# Mutating a nanobody against a bacterial cyclophilin-like domain

Our target was a bacterial cyclophilin-like domain-containing protein.

Target sequence: MQVTIRTAGRSVAVILDDTAIARDFAAFLPLKLELSDYGKVEKIADLPRSLDVAAEAAGYSPATGDVAFYAPWGNLAIFLHEFRYSDGLVRLGRIDAGLDVLAAPGALTVTIEATSVASQTIKGSQT

Starting nanobody, numbered sequentially along the chain: QVQLVQSGGGLVQAGGSLRLSCAASVRTLGLKSIGWYRQAPGKQRELVADIIYLGYENYADSGKGRFTISRDNAKNTVYLQMNRLKPEDTAVYYCHAASRGDEDSEAWGQGTQVTVSS

Predicted complex (target, then binder):
Amino acid sequence: MQVTIRTAGRSVAVILDDTAIARDFAAFLPLKLELSDYGKVEKIADLPRSLDVAAEAAGYSPATGDVAFYAPWGNLAIFLHEFRYSDGLVRLGRIDAGLDVLAAPGALTVTIEATSVASQTIKGSQT
Amino acid sequence: QVQLVQSGGGLVQAGGSLRLSCAASVRTLGLKSIGWYRQAPGKQRELVADIIYLGYENYADSGKGRFTISRDNAKNTVYLQMNRLKPEDTAVYYCHAASRGDEDSEAWGQGTQVTVSS
């Protein structure tokens, strides 16, 4: 499943993992968020509700371009660089293209939406 | 109503080491921050180190390179390892936690004296 992040006429392509938590995230779309810097490693924003992390969020070591959810705070995290193992972090997907759009310092107002699938003819998923 | 119980501290010679502990009544992963402040006589309370979002660590310049903050999530406990202590590190050390939410709240530990003799 593909998701687009839009800001200031520019776009970022995201490919979501085929996981229950990634589908739960997609169910919120479209979203308008303000992404903020957290250090020089990531952009973050609170989500309007916590995602369903099933049994447990085991944590992992994020890679550059990962899109993740930090369960203890309930925020989206987009990694501009790799980071060490972090308890409570769950991967949602990765940036496929346009990471540089997010790399500039400073807050960004973005819209996150499912990538248009009209050419893919997926009808049963719109309700 | 986070409760913080401190242990450690005491008298040590210059160049020595101490480890401070702070046990929290709640899971520390969900806190906005947890860490350590200190207050020397006649001075304002100042940040020493804390752990915040995702496990990022912040250090005040005065202890950077000598102090290490760490966390044991299973025990809801944070530690401050203080090495190469100097007389100017003499202070009361306070564990501090901030909660997240619409109404942020803070908690302080009881304080522990650290005295570094020259």

All the structures and effects we discuss were predicted by computation, and none was measured in an experiment.

## 1. I52->E/Y53->R

In terms of predicted binding, I52->E/Y53->R in CDR2 was an improvement over the starting baseline. The binder's I52 had simply rested against target Y38, whereas glutamate hydrogen-bonded to it. Next door, arginine kept tyrosine's contacts with target Y38, Y70, W73 and N75 and turned a hydrogen bond to E42 into a salt bridge. Either polar pairing may have helped, and we carried both mutations forward.

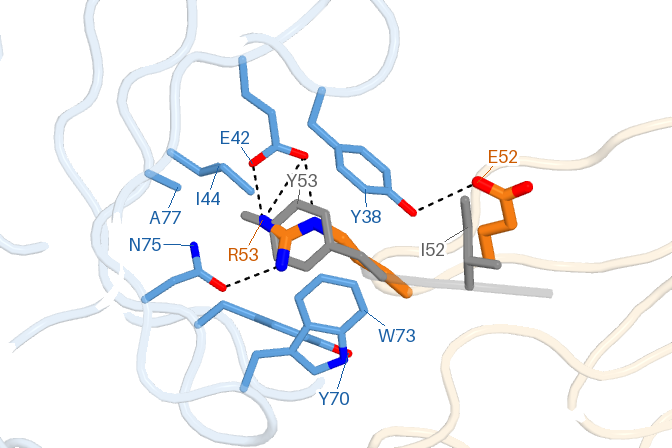
I52->E/Y53->R near target Y38, E42, Y70, W73 and N75, with old side chains in gray, new ones in orange and target residues in blue. Only one of the repeated predictions is pictured each time, with dashes for its possible hydrogen bonds; the discussion ignores those that don't recur across predictions.

## 2. L54->I

With L54->I, the binder's predicted hold on the target tightened. This CDR2 residue sat in a greasy patch formed by target Y70, F79, F83 and L89. Isoleucine kept those contacts and the backbone hydrogen bond to S86, while the binder's R53 settled against target E42 and I44. Perhaps branching nearer the backbone seated the loop better. I54 joined the baseline.

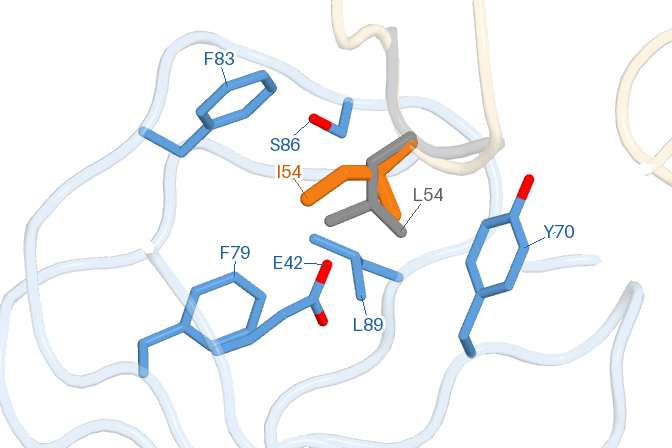
L54->I among target Y70, F79, F83, S86 and L89.

## 3. K32->F

Under K32->F, predicted binding was far worse, and the binder could no longer be placed reliably. That lysine, in CDR1, had only grazed target Y38 and W73, so lost contacts hardly explain it. A rigid ring may simply not have fitted where a flexible chain did.

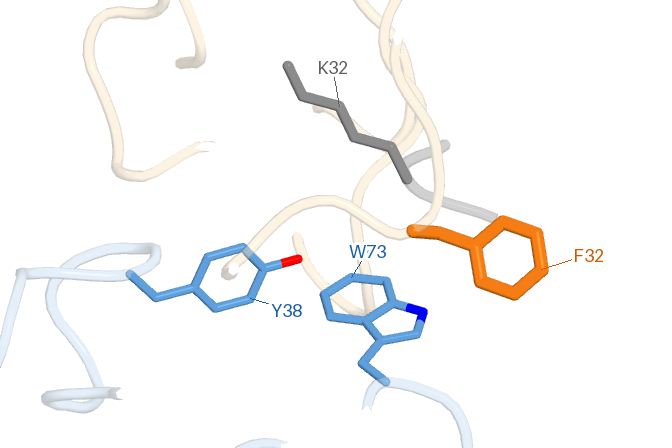
K32->F beside target Y38 and W73.

## 4. K32->R/G55->N

Next came the binder carrying K32->R/G55->N, which underperformed the baseline in predicted binding. Arginine brushed target Y38 and W73 just as lysine had. In CDR2, asparagine gave up glycine's backbone hydrogen bond to target R84, leaning on that residue and bonding to the Y85 backbone instead. Meanwhile, the binder's R53 stopped packing against target E42 and I44. Replacing glycine may have shifted the loop, though we could not separate the mutations.

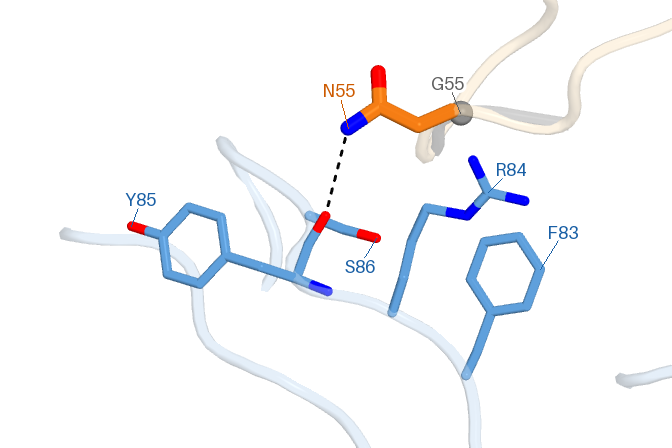
G55->N near target F83, R84, Y85 and S86.

## 5. E52->N/Y56->W

Following E52->N/Y56->W, predicted binding was sharply reduced, with no dependable model of the complex. Consider what the binder's Y56 had been doing in CDR2: it lay against target Y38, G39, V41, E42 and F83, and hydrogen-bonded to E42 and the Y38 backbone. Tryptophan is bulkier and lacks the hydroxyl, while the shorter asparagine at 52 might not have reached Y38. Either could have been responsible.

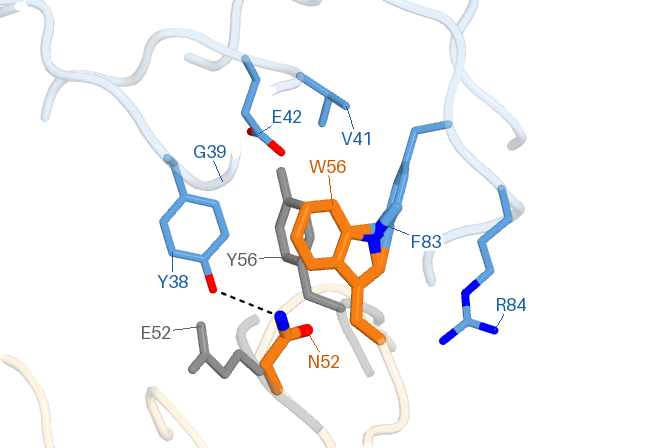
E52->N/Y56->W near target Y38, G39, V41, E42 and F83.

## 6. I54->F/Y56->N

For predicted binding, I54->F/Y56->N was a long step backward from the baseline, leaving the binder's position uncertain. Phenylalanine is hydrophobic, but it may have been too large for isoleucine's space among target Y70, F79 and F83. Asparagine, for its part, removed the broad ring that had covered target V41 and F83.

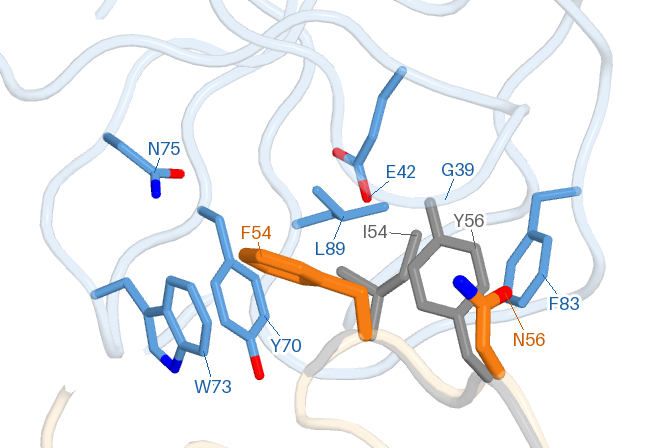
I54->F/Y56->N laid onto the baseline pose, near target G39, E42, Y70 and F83.

## 7. L29->F/R100->Y

With L29->F/R100->Y, the modelled grip loosened greatly, and no trustworthy pose emerged. In CDR1, L29 had nestled against target P72 and D87, where a ring might be crowded. In CDR3, R100 had formed a salt bridge with target D46 while lying along W73 and bonding to its backbone. Tyrosine could not supply that charge, although the blame may have been shared.

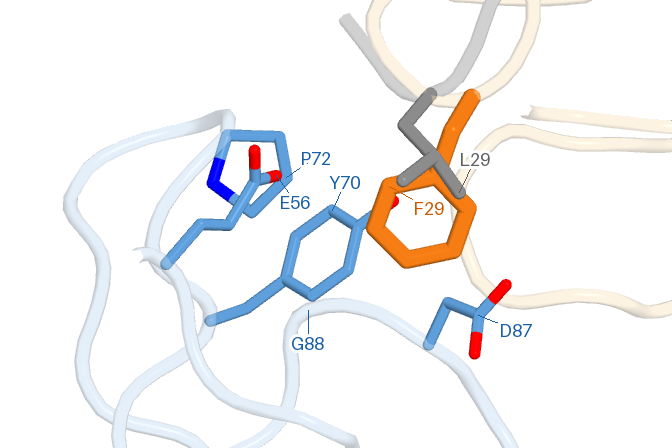
L29->F laid onto the baseline pose, near target Y70, P72, D87 and G88.

## 8. R27->Y/R53->Y

Under R27->Y/R53->Y, predicted binding was better. The binder's R27, in CDR1, had made no lasting contact, but tyrosine reached target P72, and aromatic rings often sit well against proline. Position 53 returned to its original tyrosine, trading the salt bridge with target E42 for a hydrogen bond and adding packing against N75. We could not divide the credit, but a positive charge at 53 was evidently dispensable here. Although the binder's I54 lost touch with target L89 and its G55 no longer bonded to R84, this mutant became the baseline.

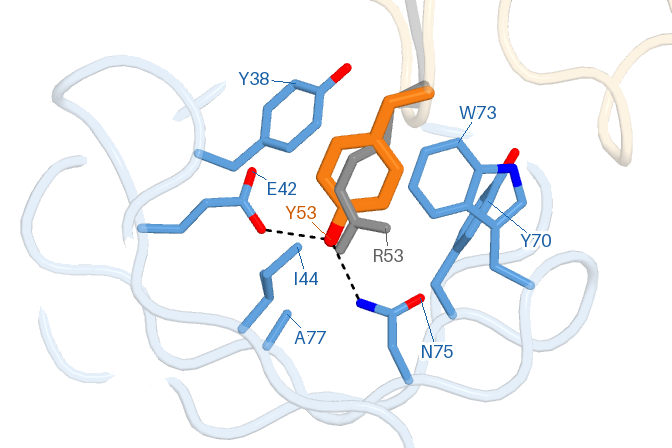
R53->Y among target Y38, E42, I44, Y70, W73 and N75.

## 9. E52->K/R100->S

The mutant carrying E52->K/R100->S fell far short of the baseline in predicted binding and had no convincing placement. Lysine reversed the charge of the binder residue that hydrogen-bonded to target Y38. Serine, short and neutral, could not reproduce arginine's salt bridge to target D46 or its long contact with W73. Either loss might have sufficed.

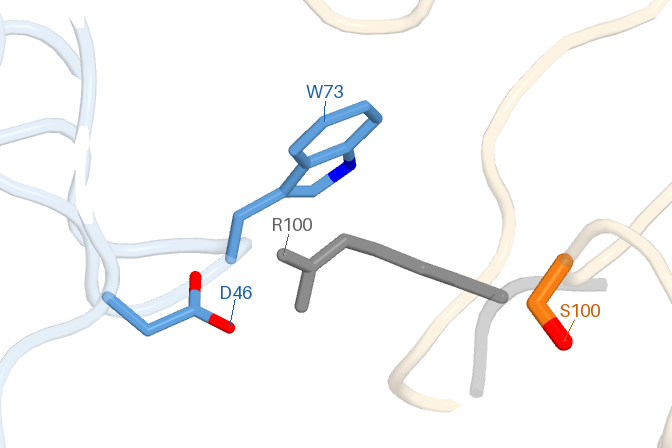
R100->S laid onto the baseline pose, near target D46 and W73.

## 10. E52->L/I54->Q

After E52->L/I54->Q, predicted binding dropped steeply, and the complex could not be modelled with confidence. Notice that each site received the opposite kind of chemistry. Leucine had no way to hydrogen-bond with target Y38, and glutamine brought a polar amide to the aromatic patch of Y70, F79 and F83. Both were plausible mismatches.

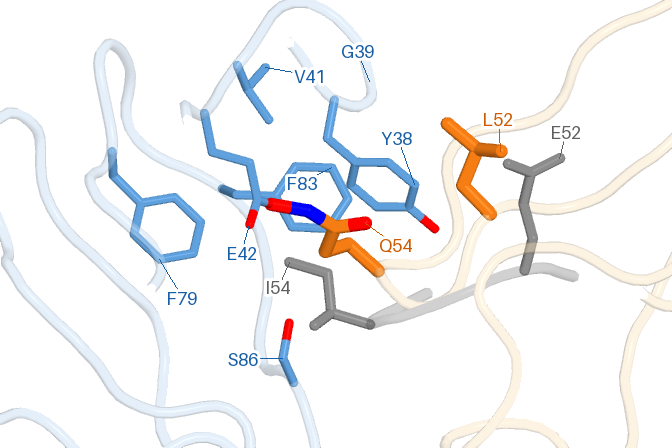
E52->L/I54->Q near target Y38, F79, F83 and S86.

## 11. K32->R/E52->I

As far as predicted binding went, K32->R/E52->I was a major setback. This time we had a pose to inspect. The binder's R32 skimmed target W73, much like the lysine before it. Isoleucine at 52 still touched target Y38 but had lost the hydrogen bond, making it the likelier culprit.

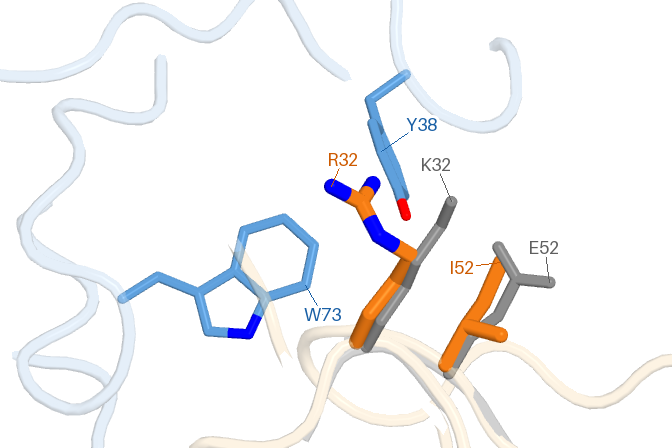
K32->R/E52->I beside target Y38 and W73.

## 12. Y56->F

With Y56->F, the predicted hold weakened drastically, and the binder had no reliable pose. All that had been removed was a hydroxyl. The ring could in principle still have covered target V41 and F83, but it could not replace tyrosine's hydrogen bonds to E42 and the Y38 backbone. We can infer that those bonds helped anchor CDR2, which may also explain the earlier results with tryptophan and asparagine.

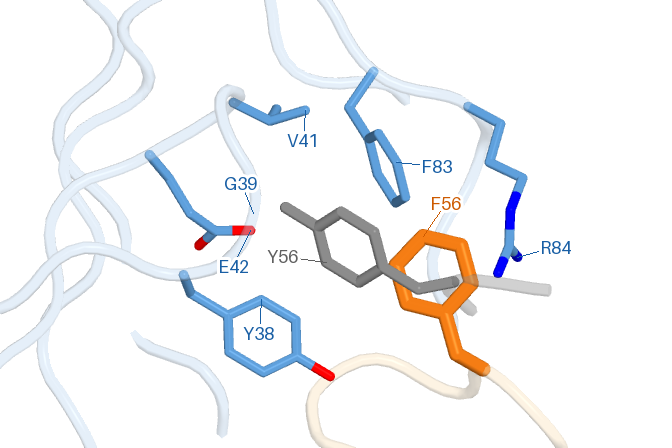
Y56->F near target Y38, G39, V41, E42 and F83.

## 13. E52->I

Under E52->I alone, computed binding was much worse, so K32->R was not needed to explain the drop in mutant 11. Again, the contact with target Y38 survived and the hydrogen bond did not. The binder's G55 regained its backbone bond to target R84 without making up the difference. This suggested that glutamate's polar interaction mattered, and that it had contributed to the gain in mutant 1.

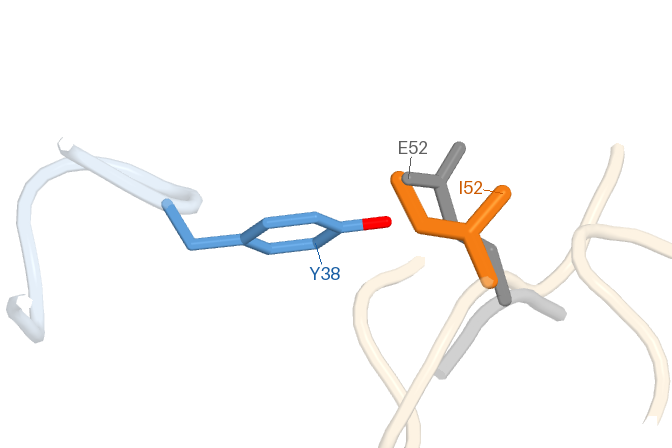
E52->I beside target Y38.

## 14. Y27->F/G30->Y

Then came the binder with Y27->F/G30->Y, which trailed the baseline in predicted binding. Phenylalanine at 27 did not maintain tyrosine's contact with target P72. Instead, the new tyrosine at 30 lay against that proline, where glycine had scarcely reached. Moving the aromatic contact along CDR1 was thus no equal exchange, perhaps because the loop needed glycine's flexibility or the hydroxyl at 27.

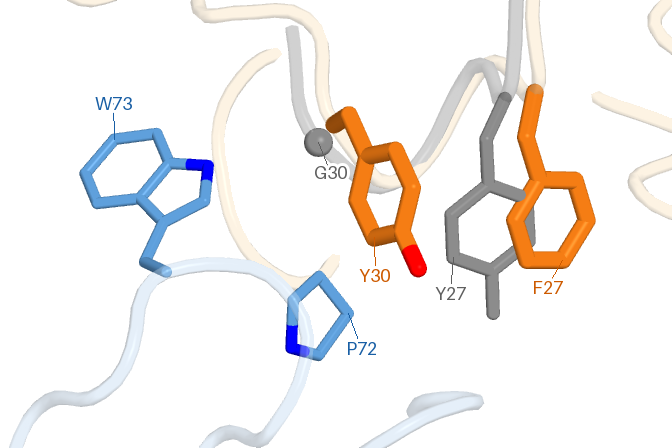
Y27->F/G30->Y near target P72 and W73.

## 15. L29->E

Following L29->E, predicted binding was greatly reduced. Glutamate kept the contact with target P72 and the backbone bond to Y70, and even added hydrogen bonds to Y70 and W73. But where leucine had rested against target D87, there was now a negative charge close to another negative charge. That repulsion, along with the cost of taking a carboxylate out of water, probably outweighed the new bonds.

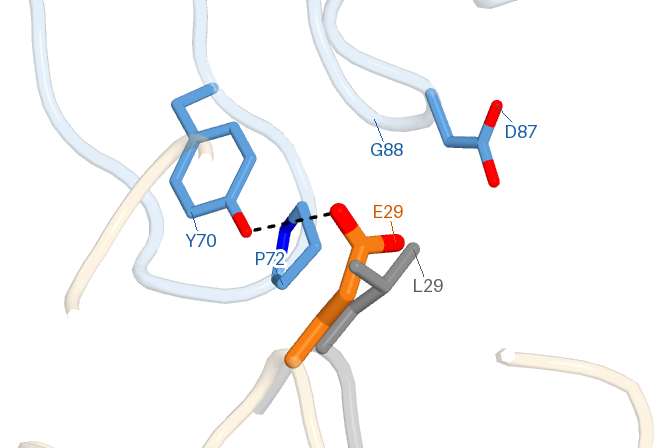
L29->E near target Y70, P72, D87 and G88.

## 16. L29->R/Y56->F

In predicted binding, L29->R/Y56->F was far behind the baseline, with no credible pose. You might expect arginine at 29 to suit the target's acidic D87. However, Y56->F, which removed the hydroxyl facing target E42 and the Y38 backbone, had already unsettled the complex by itself. We therefore learned little about the arginine, except that it offered no rescue.

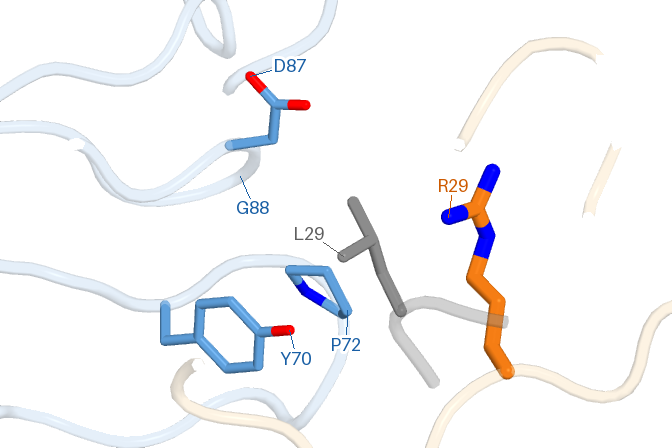
L29->R laid onto the baseline pose, near target Y70, P72, D87 and G88.

## 17. G30->R/I54->V

With G30->R/I54->V, the binder's expected hold slackened severely, and its placement was again unresolved. Valine, one carbon smaller than isoleucine, may have underfilled the patch at target Y70, F79 and F83. Arginine put a long, charged chain where glycine had sat just within reach of target P72 and W73. Neither mutation was tested alone.

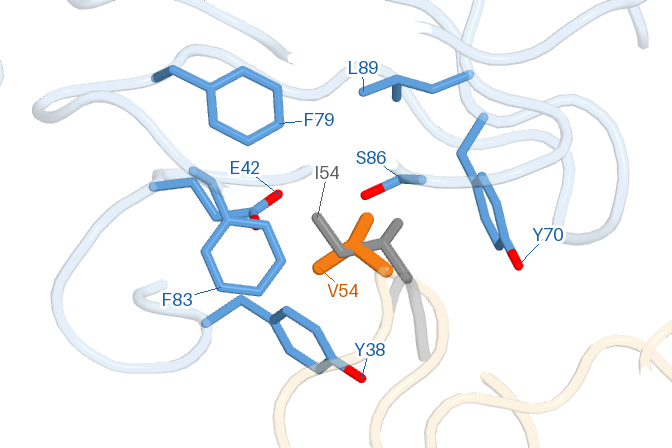
I54->V among target Y70, F79, F83, S86 and L89.

## The best design and what this target wants

The best design was mutant 8, predicted to bind far better than the starting nanobody, with a confidently modelled interface. Its net mutations were R27->Y/I52->E/L54->I, since position 53 had come back to tyrosine.

Final sequence: QVQLVQSGGGLVQAGGSLRLSCAASVYTLGLKSIGWYRQAPGKQRELVADIEYIGYENYADSGKGRFTISRDNAKNTVYLQMNRLKPEDTAVYYCHAASRGDEDSEAWGQGTQVTVSS

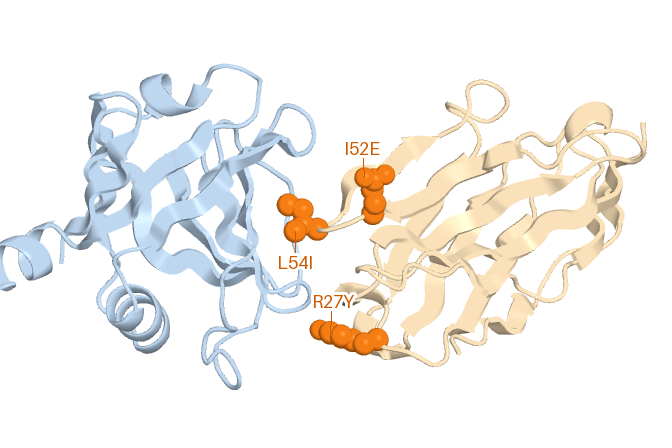
The whole final complex, with the target in pale blue, the binder in pale orange and side chains that differ from the start as orange spheres.

So what did the predictions favor? Above all, they favored a CDR2 that combined close packing with specific hydrogen bonds. That meant glutamate at 52 to bond with target Y38, isoleucine at 54 to fit the aromatic patch, and tyrosine at 56 to reach E42 and the Y38 backbone. Single mutations supported each of those choices. At 53, tyrosine and arginine both served as long side chains able to span target Y38, Y70 and W73 while bonding to E42 and N75.

Around that core, the preferred design placed Y27 and L29 against target P72, and R100 against target D46 and W73, although the evidence at 27 and 100 came only from paired mutations. The binder's E57 also formed a salt bridge with target R84, and its framework N73 hydrogen-bonded to target D87, but neither was varied.

The predictions argued against removing the hydroxyl at 56, making 52 hydrophobic, putting an acid at 29 beside target D87, or placing phenylalanine at 32. More tentatively, they favored keeping the glycines at 30 and 55, and avoiding larger, smaller or polar side chains at 54.